Mutational analysis of a minibinder against Geomonas HypA

The target is hydrogenase maturation factor HypA from Geomonas.

Target sequence: MHEITLVTGLFEIINEQVAAQGIESISKVRLKVGELAAVEPMTLAACFEVVAEGTVAQGAQLEIEEVPLTGRCRGCGERFRIENFSFICPACGGGDVEMTGGRELYLESLEAKMTPPGIPSSSGRRDVDGGVEDMSNLDMQRRPNEATT

Starting binder sequence: DAALDAFRRAARALERRGGGSFNSPIFRRLLRRLRRAPPSVRERAVEPATAIVEVVEDGDDDDDETLEELFLILIKLIFQLQQ

Co-folded model of the target and the binder:
């Protein structure tokens, strides 16, 4: 997974929200990123800073919540952190493990400034449900060769 | 400066390509940062920037994925991040 690809997909969502809600500026962007996404936070933040430049999100704080890879043993029911991608139950040694967390990849919220009060509107902080988890399944790795057609 | 020439060529190639996620405006943001970077960073950036020109001018297949990788290499160089 390339961090720059995640950020460009994130900005597709952000741009839709900016247009739909009349956002003037974004001060904070909160992401949930599961351990399975294998994302380096400092690299993701660097990509975000570059892509945000010159946009309403320029200078915004990027908050990344990392969600650990977790599982549950189907054999004995033990819940545990999956370490080093080892799908082995630490209680019984069984290998039948259900993944229960760590796949998250979505925009949790934006903190934004809206249209001024001269046109009556609900202004202030708005929570915008993210589609970033869906963007982990974007066709980034399946983009068709447009030149072949 | 060979580095700056490579960067300008890459920017022009991306402008002629037009759309896509990895476009000339994003590259020009990288270019502004590269101009302020230490000479050693600029020298290391020549190869990936030249590769962008080659991919854009010759690419018939997986050029978006290759461009993604090349942009990420440049970002890591600019921010001095480990691979």
């Amino acid at each position: 997974m390339h961090e720059i690809t995640l950020v460009t997909g994130l900005f597709e969502i952000i741009n839709e929200q900016v247009a739909a809600q009349g956002i003037e500026s974004i001060s904070k962007v909160r992401l949930k990123v599961g351990e399975l996404a294998a994302v380096e936070p400092m690299t993701l933040a660097a990509c975000f800073e570059v892509v945000a430049e010159g946009t309403v999100a320029q200078g915004a704080q990027l908050e990344i919540e990392e969600v650990p890879l977790t599982g549950r043993c189907r054999g004995c029911g033990e819940r545990f952190r999956i370490e080093n991608f080892s799908f082995i139950c630490p209680a019984c040694g069984g290998g039948d493990v259900e993944m229960t967390g760590g796949r998250e990849l979505y925009l949790e919220s934006l903190e934004a400034k809206m249209t001024p009060p001269g046109i009556p509107s609900s202004s202030g902080r708005r929570d915008v449900d993210g589609g970033v988890e869906d963007m982990s399944n974007l066709d980034m790795q399946r983009r068709p060769n447009e030149a072949t057609t | 400066d060979a580095a700056l020439d490579a960067f300008r060529r890459a920017a022009r190639a991306l402008e002629r390509r037009g759309g896509g996620s990895f476009n000339s405006p994003i590259f020009r943001r990288l270019l502004r940062r590269l101009r302020r970077a230490p000479p050693s960073v600029r020298e290391r950036a020549v190869e990936p920037a030249t590769a962008i020109v080659e991919v854009v001018e010759d690419g018939d297949d997986d050029d978006d994925e290759t461009l993604e990788e090349l942009f990420l290499i440049l970002i890591k160089l600019i921010f001095q991040l480990q691979q």

All structures and effects described here are model predictions, and none has been checked by experiment.

The first variant carries L72V in helix 4 of the binder, where the leucine only grazes target H2, E3, I4, T43 and C47. For binding to the target, L72V is predicted to be beneficial, and the variant becomes the current lead. V72 rests against target I4, binder E68 also gains contact with I4, and binder K76 forms a salt bridge with target E40. The shorter side chain probably lets the helix seat better.

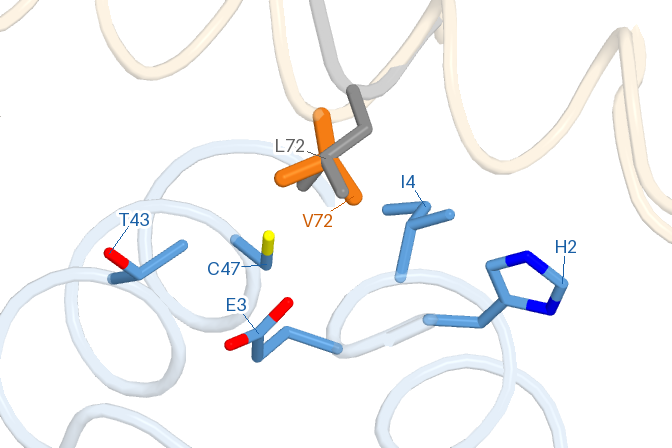
L72V near target H2, E3, I4, T43 and C47, with the old side chain in gray, the new one in orange and target residues in blue. Dashes in these pictures mark polar contacts in a single prediction; the description keeps to bonds found in a majority of the models.

E68L replaces a helix 4 glutamate that hydrogen-bonds to target H2 and T5 and lies against both, as well as I4. In terms of predicted binding, this is a step backward from the current lead. Leucine still touches H2 and I4, but its side chain cannot form hydrogen bonds, which likely accounts for the loss.

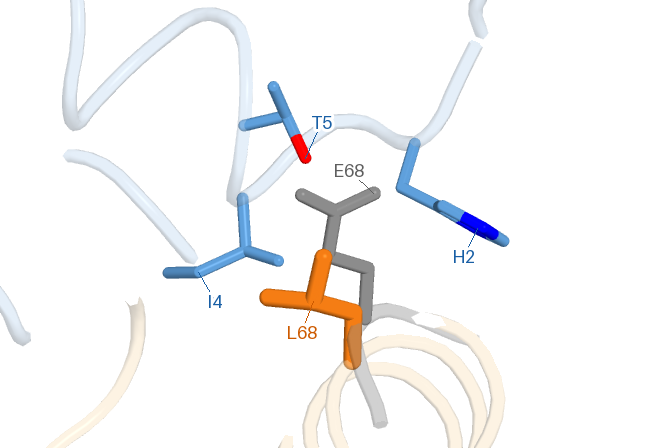
E68L with target H2, I4 and T5.

I75T alters a helix 4 residue that sits against target A46 and C47. Carrying I75T, the binder is expected to bind better than the current lead, and the mutation is retained alongside L72V. Threonine touches the same residues, so the contacts alone do not explain the gain. A smaller side chain may fit more easily against this target helix.

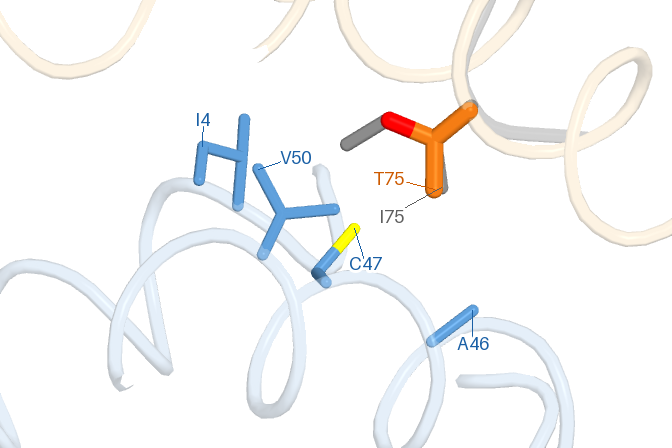
I75T with target I4, A46, C47 and V50.

The binder is next altered by T75V, at the threonine now facing target A46 and C47. Its modelled grip on the target stays about as it was, and T75 is kept. Valine has the same partners, while binder R29 picks up contact with target V50. Since threonine and valine are similar in shape, their smaller size probably matters more than the hydroxyl group.

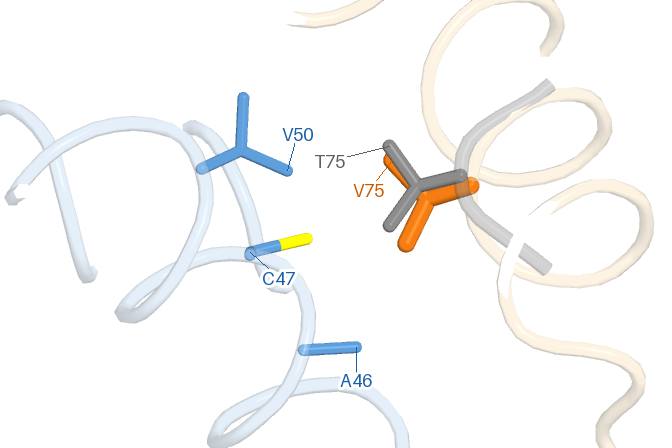
T75V with target A46, C47 and V50.

V72K exchanges the binder valine that touches target I4 for lysine. The mutation is predicted to be strongly detrimental to binding. No reliable complex is obtained, so the new contacts are unknown. A long, charged side chain is probably hard to accommodate at a largely nonpolar site where even leucine fares worse than valine.

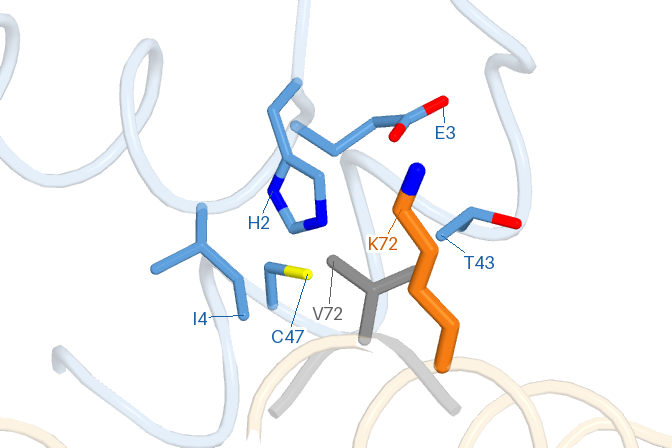
V72K with target H2, E3, I4, T43 and C47.

F79N removes a helix 4 aromatic ring that lies across target A46, E49 and V50. Predicted binding takes a large step backward from the current lead. The model cannot place this variant with confidence. Asparagine is smaller and polar, and presumably cannot cover the nonpolar surface that the ring buries.

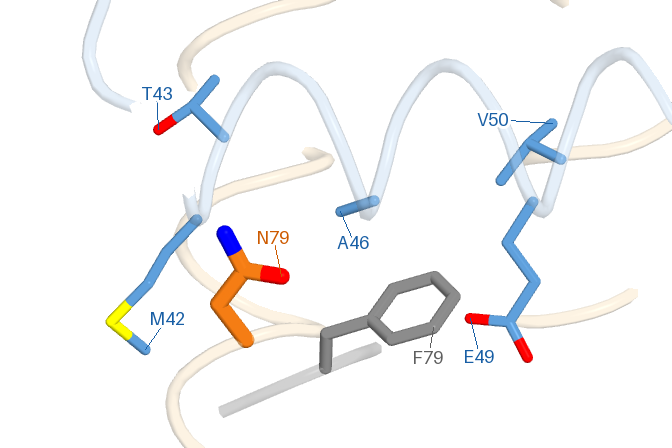
F79N with target M42, T43, A46, E49 and V50.

R29F changes an arginine in binder helix 2 that hydrogen-bonds to the backbone of target V51 and E53 and rests against E53. With R29F, the binder is expected to bind far worse than the current lead. Its position on the target becomes uncertain. The likely cause is that phenylalanine has no donor for the backbone carbonyls at the end of the target helix.

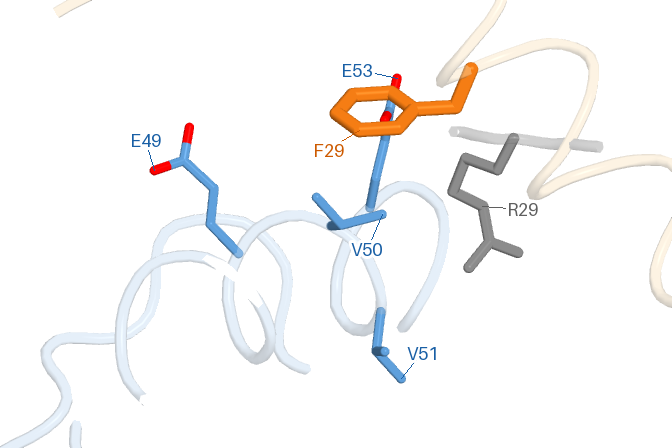
R29F, with the variant laid onto the earlier design's pose, beside target E49, V50, V51 and E53.

E68L is now introduced into the L72V/I75T binder, in which E68 touches target H2 and I4 and hydrogen-bonds only to T5. The predicted hold on the target is essentially unchanged, and E68 stays. Leucine retains contact with I4 alone. The glutamate has no hydrogen bond to H2 to lose in this background, which may explain why the mutation is tolerated here but not earlier.

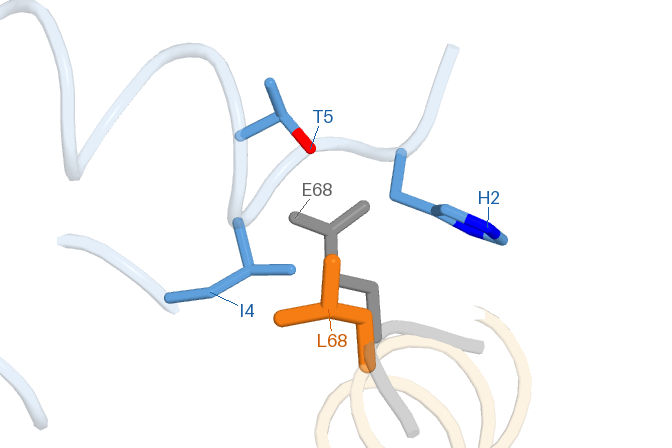
E68L in the L72V/I75T background, with target H2, I4 and T5.

E69N replaces the adjacent binder glutamate, which lies against target H2. For binding, E69N is computed to be highly detrimental. Yet asparagine keeps that contact and adds a hydrogen bond to H2, so the contacts do not account for the result. The lost negative charge may matter, or asparagine may support the binder helix less well.

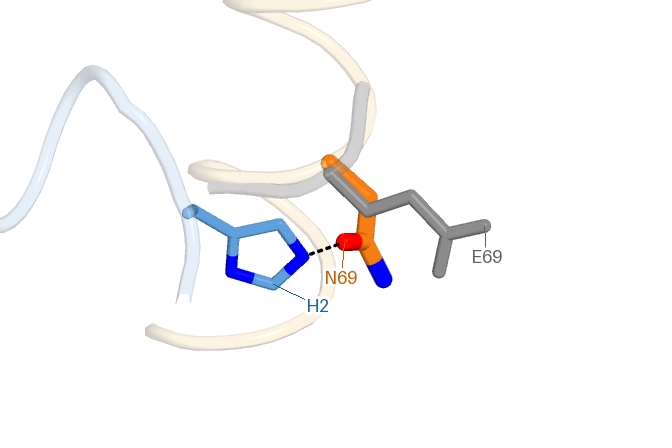
E69N with target H2.

R29K puts lysine in place of the binder arginine that touches target E53 and bonds to the V51 and E53 backbone. In terms of predicted binding, R29K is an improvement, and R29K/L72V/I75T becomes the current lead. Lysine preserves the backbone hydrogen bonds and now lies against target V50 instead of E53. Together with R29F, this suggests that the site needs a flexible, positively charged donor, with the slimmer lysine fitting better.

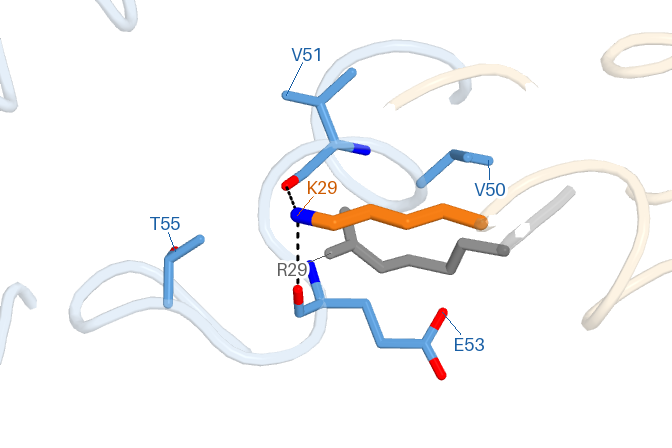
R29K with target V50, V51, E53 and T55.

F22T changes a binder loop residue that touches target I4 in the starting design but has no persistent target contact in the current lead. The resulting binder is expected to bind about as well as the current lead, and F22 is retained. Threonine makes no lasting contact either, suggesting that the interface does not depend on this side chain.

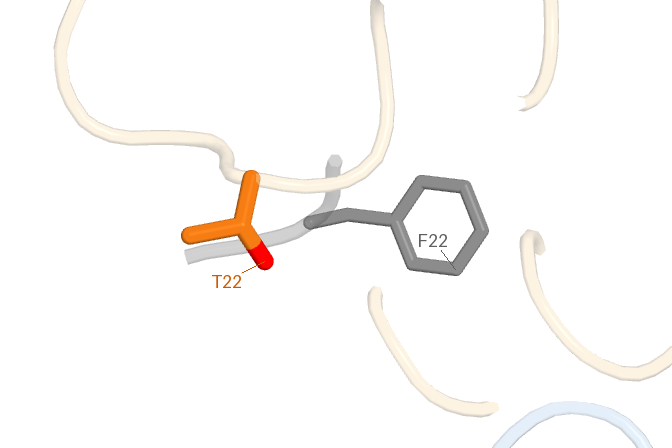
F22T, with the old binder laid onto the new pose and no target residue close enough to draw.

The binder is then altered by R33S, at a helix 2 arginine that rests against target E49 and forms salt bridges with E49 and E53. Its modelled grip is thereby greatly loosened. No dependable binding arrangement emerges. Serine is short and uncharged, and probably leaves this acidic patch without an important partner.

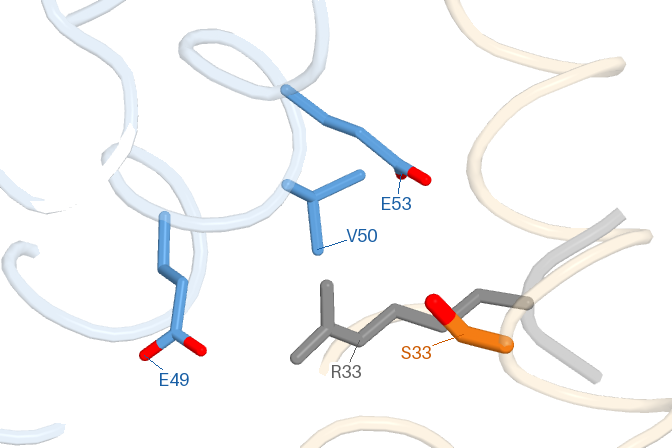
R33S, with the variant laid onto the earlier design's pose, beside target E49, V50 and E53.

F27L affects a residue in binder helix 2 that has no sustained contact with the target. The predicted effect on binding is severely detrimental. The variant cannot be confidently positioned, and no direct contact explains why. The ring may support the binder's own core and thus the placement of helix 2.

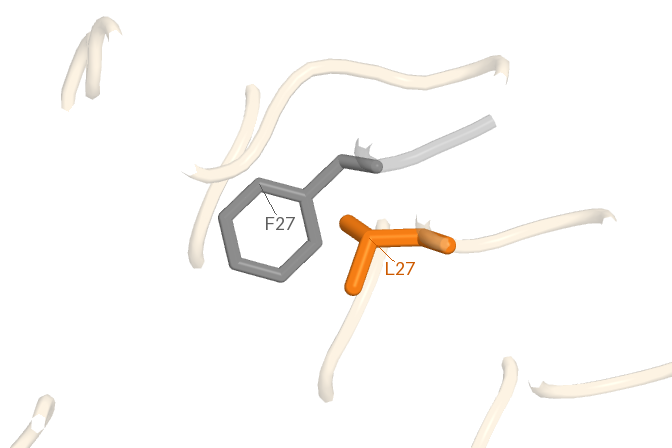
F27L, with no target residue close enough to draw.

E47P lies in binder helix 3, where the glutamate likewise makes no regular target contact. For predicted binding, it is a major setback relative to the current lead. The complex again cannot be modelled reliably. Proline lacks the backbone hydrogen that stabilizes a helix, and placing one directly before binder P48 may distort the fold.

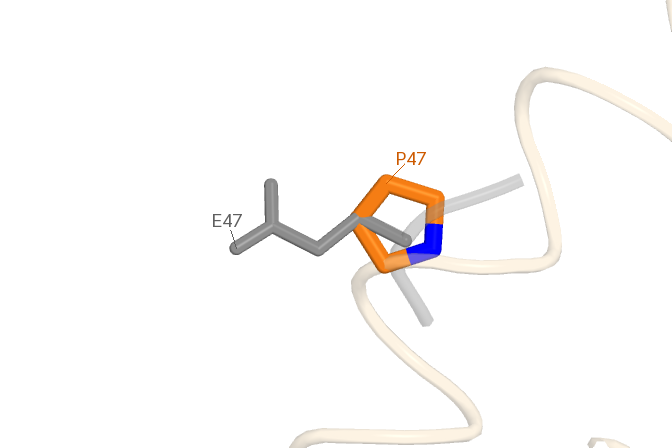
E47P, with no target residue close enough to draw.

Q80G removes a side chain from the loop at the binder's C-terminus, where the glutamine does not consistently reach the target. Carrying Q80G, the binder is predicted to bind much like the current lead, and the mutation is not adopted. Glycine also makes no stable contact. The position appears tolerant, although its neighbors F79 and L81 both touch the target.

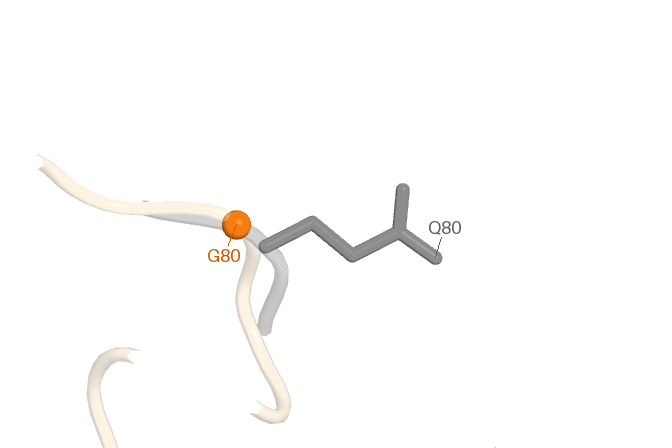
Q80G, with no target residue close enough to draw.

E68H replaces the binder glutamate that touches target H2 and I4 and hydrogen-bonds to T5. The computed hold on the target remains about the same, so the current lead stands. Histidine loses the H2 contact but keeps the I4 contact and the bond to T5. As with the later E68L variant, this suggests that a negative charge is dispensable here in this background.

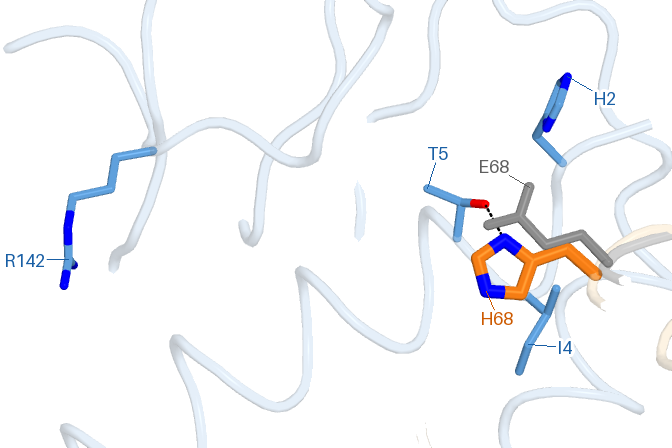
E68H with target H2, I4, T5 and R142.

The best design overall is R29K/L72V/I75T, which is predicted to bind far better than the starting binder and has a confidently modelled interface.

Final binder sequence: DAALDAFRRAARALERRGGGSFNSPIFRKLLRRLRRAPPSVRERAVEPATAIVEVVEDGDDDDDETLEELFVILTKLIFQLQQ

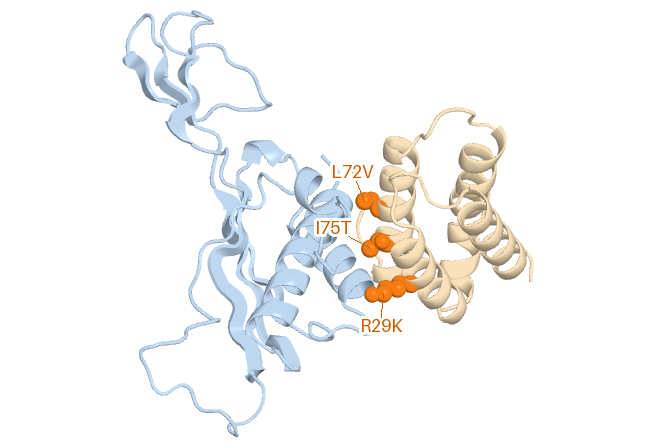
The final complex, with the target in pale blue, the binder in pale orange and the side chains changed by R29K/L72V/I75T as orange spheres.

The predictions favor a binder that covers the nonpolar surface around target I4, A46, C47 and V50 with side chains of well-matched size. That means valine at binder position 72, threonine or valine at 75, and the large ring of F79. Binder I26, L30, F71 and L81 extend this cover and K76 pairs with target E40, although these positions are not varied. Around the edge, the models favor lysine at 29 for the backbone of target V51 and E53, arginine at 33 for target E49 and E53, and glutamate at 69 beside target H2. Binder positions 22 and 80 tolerate the mutations tried, as does 68 once I75T is present. The predictions argue against lysine at 72, asparagine at 69 or 79, and loss of the positive charge at 29 or 33. They also disfavor F27L and E47P, which probably disturb the fold that presents the interface.